# Substitutions in a minibinder against a four-helix bundle protein

The target is a four-helix bundle protein from Ekhidna sp.

Target sequence: MKVENVLMMAKIESFEELDCWKSSKELTILIYDICESEKFKTEFFAKDQLKRAALSSMNNIAEGFGRFSNKEFIRFLNFSTASLDEVHSMILLYSELGYISDMDKIRAIEILKKSKHQTLAFIKYLRTKL

Starting binder: MLEYSEDQVERVKNYFESLDLSPQKISDDDDESETIYSAVLENFDHGGLESEFVTIFLVIDEDGDASFFIDVADGEPTEDDVEAILDYLD

In silico complex, binder last:
Amino acid sequence: MKVENVLMMAKIESFEELDCWKSSKELTILIYDICESEKFKTEFFAKDQLKRAALSSMNNIAEGFGRFSNKEFIRFLNFSTASLDEVHSMILLYSELGYISDMDKIRAIEILKKSKHQTLAFIKYLRTKL
Amino acid sequence: MLEYSEDQVERVKNYFESLDLSPQKISDDDDESETIYSAVLENFDHGGLESEFVTIFLVIDEDGDASFFIDVADGEPTEDDVEAILDYLD
């Protein structure tokens, strides 16, 4: 690809192209799948809390993207990482209680760590622009 | 913050051109805009650097000038860390 083609590329202005949003969505999809397990079906409160935290991680990224300043964007990205920590805490508990298999626990934590790292890296970058 | 040479920037640009990634546009309310391409290297172990994650942003400003930003899992990347990463990308 020529350098000119890179500089002339059409730009897509949407939070859905953010890698951290993509990773938080991937986690959320997995959380919804985990909540469909037979063991988890009767745990109404537990799966509602887990789904809500997962959705918050991705939705805070989208909301921050829509803000007018990088300072506000950073604030919402920090809310997203806090929601990821909440998901992490619940996954550890529910795995110990037998609601989440060891394989699902490992996979969810891998995606969660990736999402958190991408979000923190983006925060660090945005801070250089303040 | 590390300042990067034109050669280092060109090496990063060559890597991202090979990836065919979608751009991420960032603007603030002062009408500054940037196009960002990002890549994540997982479980990086090369050139003396070990890091669970390495994040690389290629940044194109509104004038078309390129720069890059690198983050590693622990602390700030050193000049040696940056070279280890660029060597891996080559």

All structures and binding outcomes here are computed predictions, not measurements.

## Y37W + E42Y

In binder strand 2, Tyr37 grazes target Val6, and Glu42 forms a salt bridge with target Lys114. How do tryptophan and tyrosine compare with the starting baseline?

Prediction: They are expected to hurt. Trp37 has no steady partner, and Tyr42 meets target Lys2, Glu4 and His117 as the binder shifts. These contacts probably fail to repay the lost charge pair.

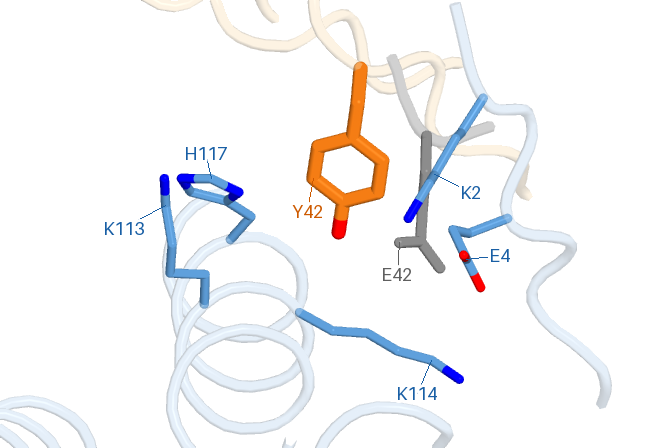
E42Y near target Lys2, Glu4, Lys114 and His117, with the old side chain gray, the new orange and target residues blue. Each close-up shows one of several predicted models, with close polar atoms joined by dashes; the text follows the consensus of the predictions, so the two can differ.

## K13L + D71E

Binder Lys13, in helix 1, has no steady contact; Asp71, in strand 6, touches target Ala121 and pairs with target Lys124. What follows from replacing both?

Prediction: The variant is predicted to destabilize the complex. Glu71 keeps those contacts and Leu13 reaches target Met1 and Val3, but the binder shifts, bringing its Lys25 near target Lys11. Repulsion there may contribute.

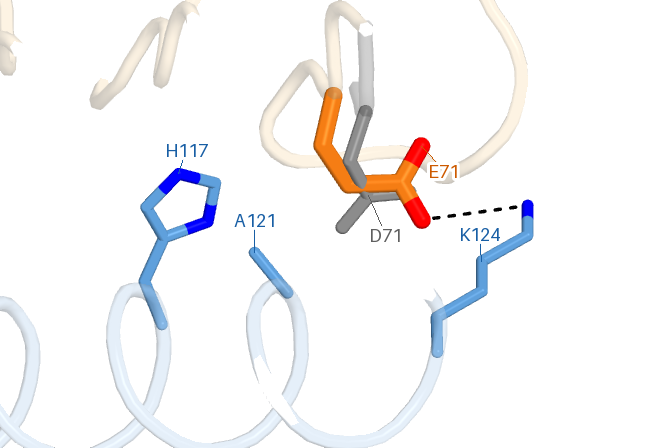
D71E beside target Ala121 and Lys124.

## S38K + T55I

Binder Ser38 (strand 2) hydrogen-bonds to target Asp19, while Thr55 (strand 5) hydrogen-bonds to target His117 and touches Ala121. What happens without these hydroxyls?

Prediction: A large destabilization is predicted. The binder cannot be placed reliably, leaving no contacts to interpret. Lysine may be too bulky here despite its complementary charge, though either substitution could be responsible.

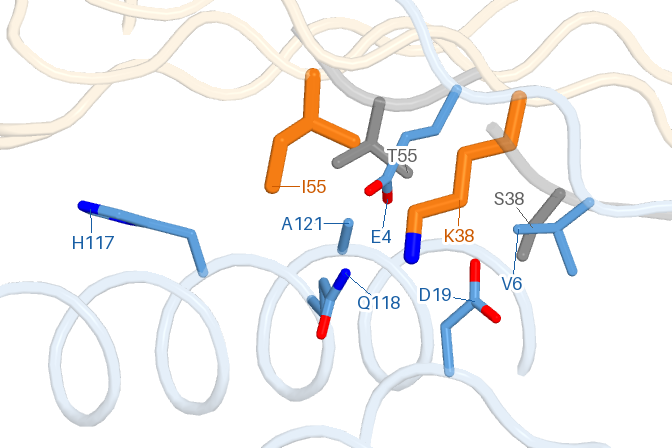
S38K + T55I near target Asp19, His117 and Ala121.

## Q24V + E50L

Binder Gln24, in strand 1, lies against target Glu17 and Leu18 and hydrogen-bonds to the Asp19 backbone. Binder Glu50, in strand 4, has no lasting contact. How do two hydrophobic replacements fare?

Prediction: They are predicted to stabilize the complex greatly, and become the baseline. The binder repositions, with Val24 against target Leu18 and Phe65, while Leu50 stays unengaged. Covering that nonpolar patch plausibly outweighs the lost hydrogen bond, although neither substitution is tested alone.

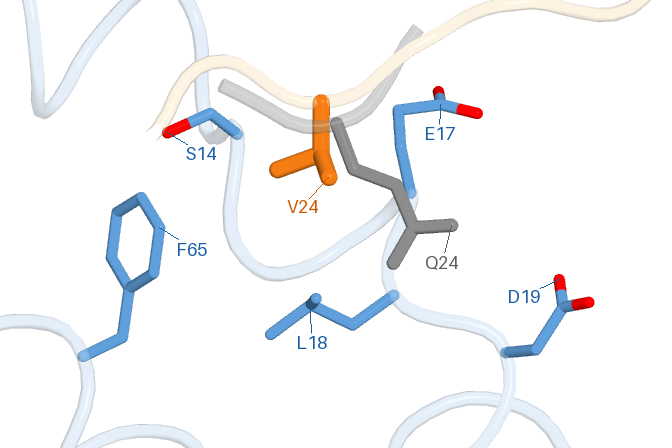
Q24V among target Glu17, Leu18, Asp19 and Phe65.

## S38L + A73S

Binder Ser38 bonds to target Asp19, and loop residue Ala73 brushes target His117. What do leucine and serine do here?

Prediction: They are expected to hurt badly, and no dependable binding arrangement emerges. Leucine cannot make serine's hydrogen bond and, like lysine, may crowd the site.

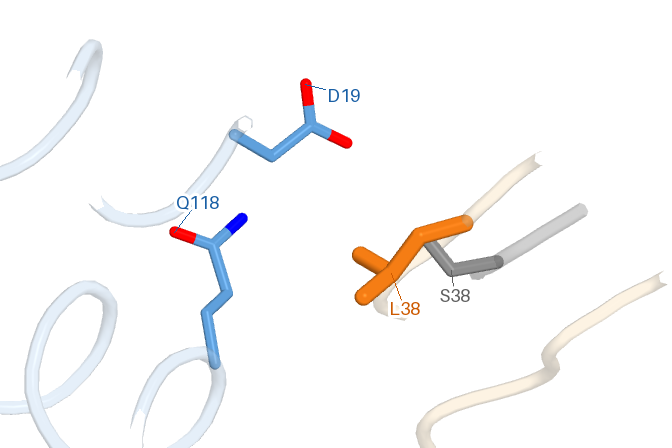
S38L beside target Asp19 and Gln118.

## E42Q + E52Y

Binder Glu42 pairs with target Lys114, while loop residue Glu52 lightly contacts target Lys113. Does removing both charges matter?

Prediction: The complex is predicted to be much less stable. Gln42 only skims Lys114, and Tyr52 finds no steady partner. The target's adjacent lysines seem to favor acidic neighbors.

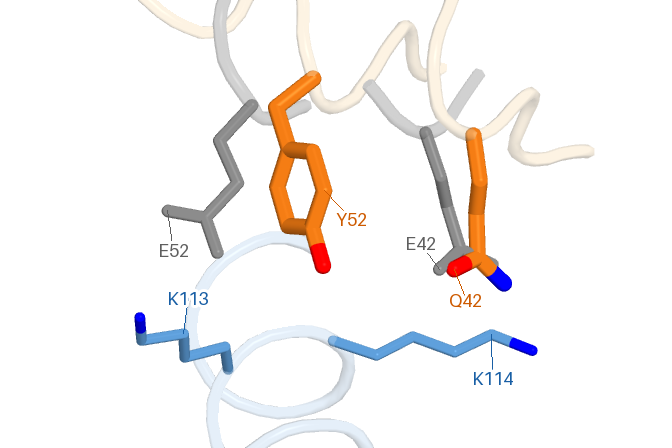
E42Q + E52Y near target Lys113 and Lys114.

## I26N + T55E

Binder Ile26, in strand 1, rests on target Phe65 and Phe122; Thr55 meets target His117 and Ala121. What is the effect of greater polarity at both?

Prediction: Strong destabilization is predicted, with the binder's placement uncertain. Asparagine probably suits the aromatic patch poorly, and a charge beside Ala121 may be costly to bury.

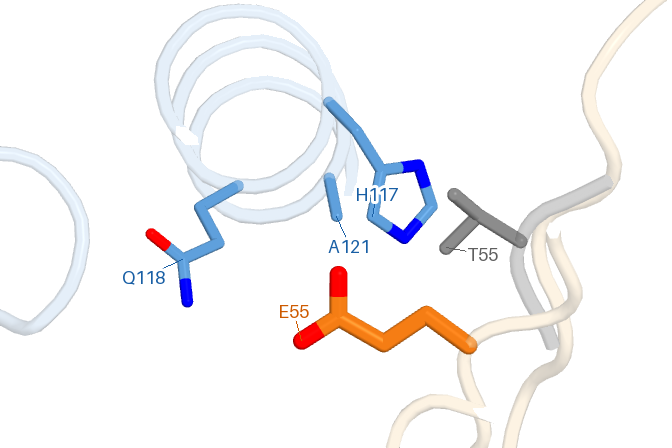
T55E near target His117, Gln118 and Ala121.

## T55Q + E76Q

Binder Thr55 bonds to target His117, and loop residue Glu76 grazes target Lys124. What if both become glutamine?

Prediction: Predicted stability is about unchanged, and the baseline stays. Gln76 has no steady contact; Gln55 still touches target Ala121 but loses the His117 bond, suggesting that this bond is dispensable.

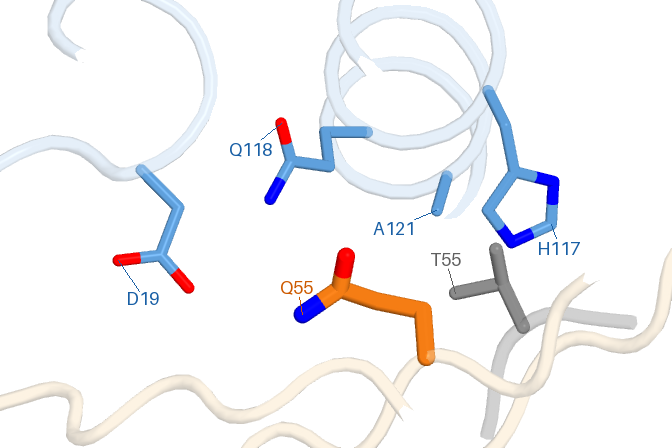
T55Q beside target His117 and Ala121.

## E34L + V72L

Binder Glu34, in strand 2, hydrogen-bonds to target Tyr125 and forms a salt bridge with Lys129. Binder Val72, in strand 6, skims target His117 and Lys124. How do two leucines compare?

Prediction: They are expected to hurt considerably. Leu34 keeps only glancing contacts, Leu72 has no steady ones, and binder Ile26 leaves target Phe122. Losing both polar interactions of Glu34 is the likeliest cause.

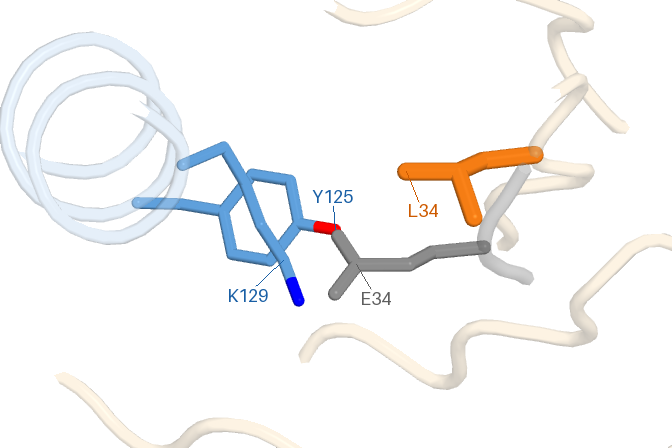
E34L near target Tyr125 and Lys129.

## S18R + I26L

Binder Ser18, in helix 1, has no regular partner, whereas Ile26 contacts target Phe65 and Phe122. What do arginine and leucine bring?

Prediction: Little change is expected, and neither is kept. Arg18 remains unengaged, and Leu26 reaches both rings. Hydrophobic character may matter more here than exact branching.

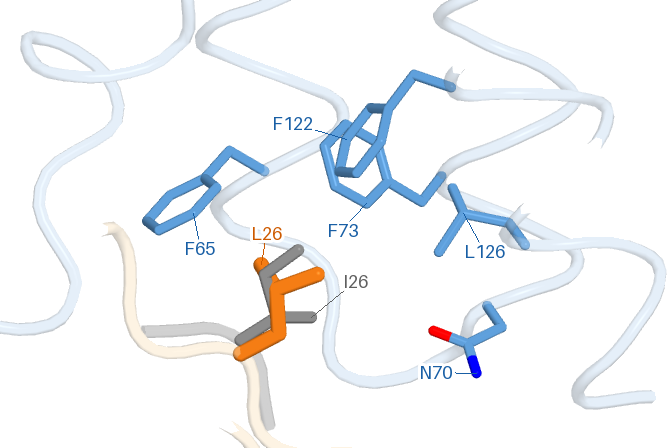
I26L beside target Phe65 and Phe122.

## D28Q + F57I

Binder loop residue Asp28 brushes target Phe68 and Asn70. Binder Phe57, in strand 5, spans target Ala121, Phe122 and Tyr125. How does this pair fare?

Prediction: It is predicted to destabilize the complex severely. Gln28 gains hydrogen bonds to the target backbone at Phe65 and Arg67, but Ile57 retains only Tyr125. Isoleucine probably cannot cover the surface that the broad ring does.

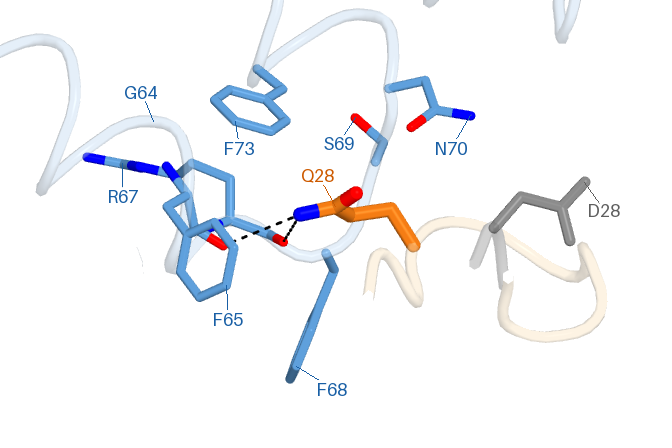
D28Q near target Phe65, Arg67, Phe68 and Asn70.

## D65E + D80E

Neither binder Asp65 (strand 6) nor Asp80 (helix 2) steadily touches the target. What does lengthening them do?

Prediction: The expected effect is neutral, so the baseline stands. Both glutamates preserve the charge and stay out of contact.

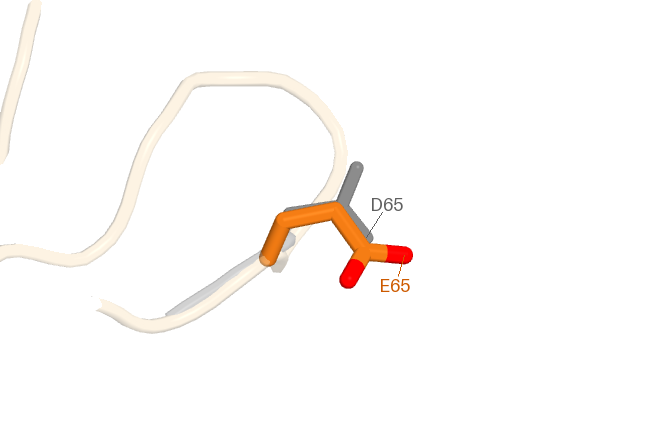
D65E, with no target residue close enough to draw.

## S27Q + V40T

Binder loop residue Ser27 lacks a steady partner; Val40, in strand 2, lightly touches target Lys114, His117 and Gln118. What comes of glutamine and threonine?

Prediction: The pair is expected to help, and joins the baseline. Thr40 rests against Gln118 and hydrogen-bonds to it, while Gln27 grazes target Phe68 and Ser69. Adding a hydroxyl within valine's shape plausibly explains the gain, though Gln27 may contribute.

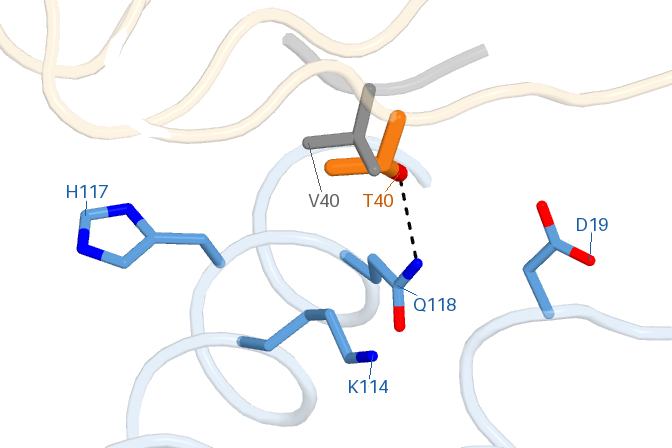
V40T among target Lys114, His117 and Gln118.

## D28Q + V72I

Binder Asp28 now hydrogen-bonds to both backbone and side chain of target Asn70, and binder Val72 has no lasting contact. What if both grow?

Prediction: This is predicted to destabilize the complex. Gln28 merely brushes target Phe68 and Asn70, as Ile72 does target His117 and Lys124. The short carboxylate may fit this target loop better.

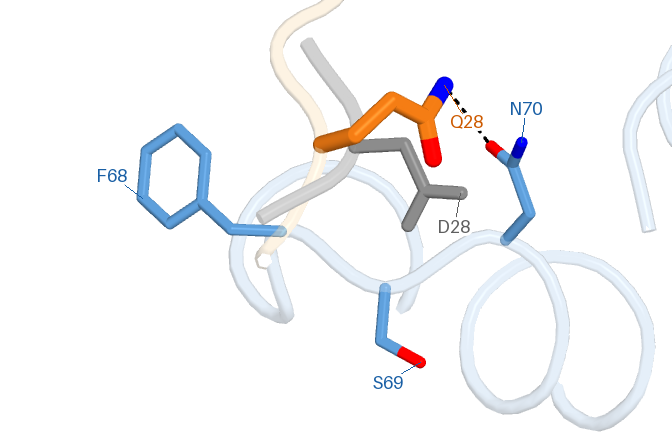
D28Q beside target Phe68, Ser69 and Asn70.

## F53L + D71E

Binder Phe53, in strand 5, lies across target Lys113, Lys114 and His117; binder Asp71 pairs with target Lys124. How do these conservative substitutions fare?

Prediction: They are expected to hurt. Leu53 loses Lys113 and binder Phe57 loses target Tyr125, though Glu71 keeps its salt bridge. Reduced packing may be responsible, or the longer acid, since both variants containing it fall behind.

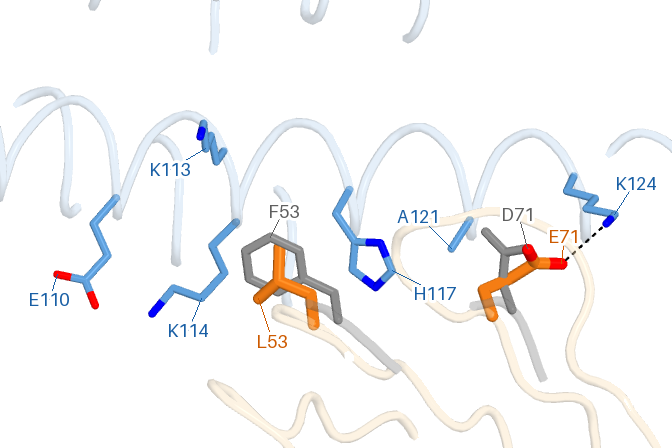
F53L + D71E near target Lys113, Lys114, His117 and Lys124.

## I36R + S38E

In binder strand 2, Ile36 leans on target Tyr125 and Ser38 bonds to target Asp19. What happens when both become charged?

Prediction: A large loss of stability is predicted. Arg36 contacts target Phe122 and Tyr125. Glu38 bonds to the Asp19 backbone but brings like charges together, and binder Val24 and Ile26 lose some nonpolar contacts. Repulsion may add to the crowding suspected for other replacements of Ser38.

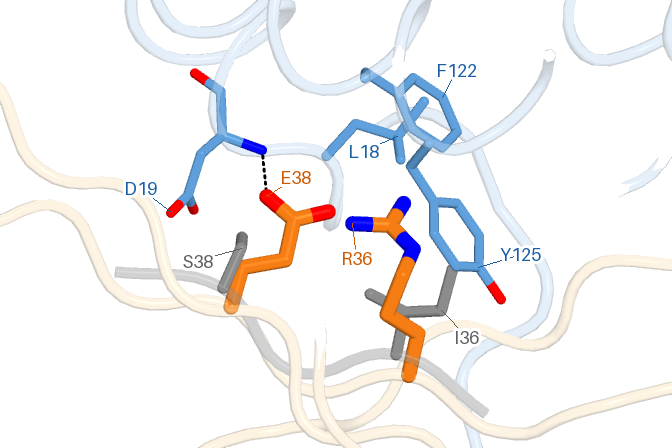
I36R + S38E near target Asp19, Phe122 and Tyr125.

## L21K + P77L

Binder loop residues Leu21 and Pro77 make no consistent target contact. Does replacing them matter?

Prediction: The variant is predicted to stabilize the complex, and becomes the baseline. Lys21 forms a salt bridge with target Asp19, Leu77 stays unengaged, and binder Thr55 and Asp71 gain contacts with target His117. The charge pair is a likely reason, though an indirect effect of removing proline remains possible.

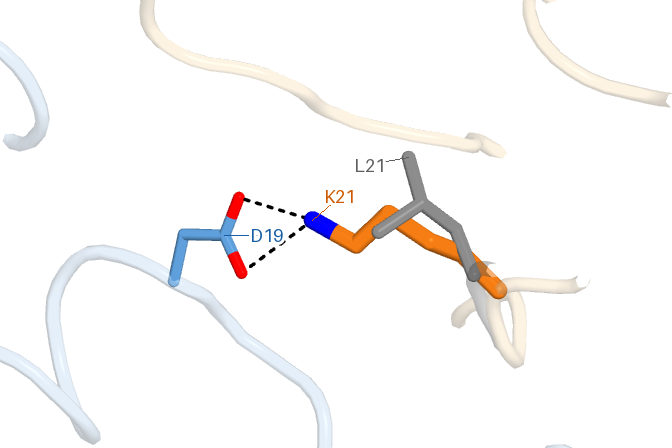
L21K beside target Asp19.

## D29L + A73V

In the binder's loops, Asp29 shares a backbone hydrogen bond with target Phe68, and Ala73 skims target His117. What does extra hydrophobic bulk do?

Prediction: It is expected to make little difference, and is not carried forward. Leu29 keeps the backbone bond and leans on Phe68, while Val73 settles against His117. The contacts do not explain why this packing brings no gain.

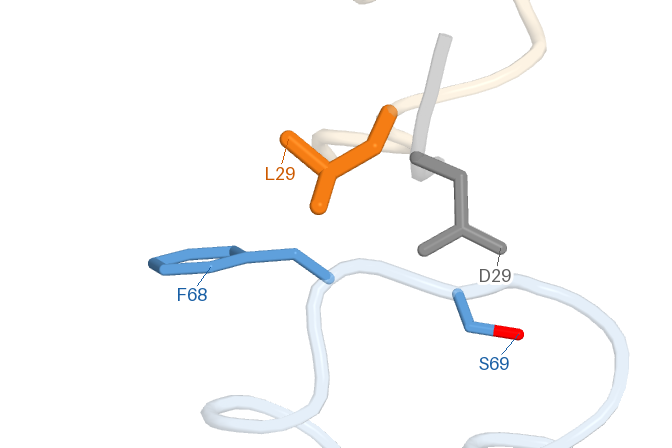
D29L near target Phe68 and Ser69.

## Q24V + E50L + S27Q + V40T + L21K + P77L

The best design carries these substitutions and is predicted to form a far more stable complex than the starting binder.

Final binder: MLEYSEDQVERVKNYFESLDKSPVKIQDDDDESETIYSATLENFDHGGLLSEFVTIFLVIDEDGDASFFIDVADGELTEDDVEAILDYLD

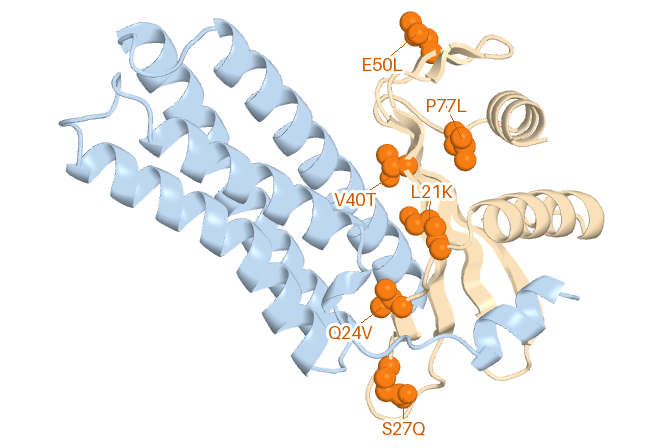
The final complex, with the target pale blue, the binder pale orange and substituted side chains as orange spheres.

The predictions favor a hydrophobic center: aliphatic binder residues at 24 and 26 against target Leu18, Phe65 and Phe122, phenylalanine at 57 over target Ala121, Phe122 and Tyr125, and another at 53 across target Lys113, Lys114 and His117.

Around it, they favor binder Glu34, Glu42 and Asp71 opposite target Lys129, Lys114 and Lys124, respectively. Short hydrogen-bonding side chains suit binder positions 28, 38 and 40, facing target Asn70, Asp19 and Gln118, and a lysine at 21 can reach Asp19 from its loop.

They disfavor enlarging binder Ser38, removing or lengthening those acids, shrinking the phenylalanines, or making position 26 polar. Because substitutions come in pairs, each single-position preference remains an inference.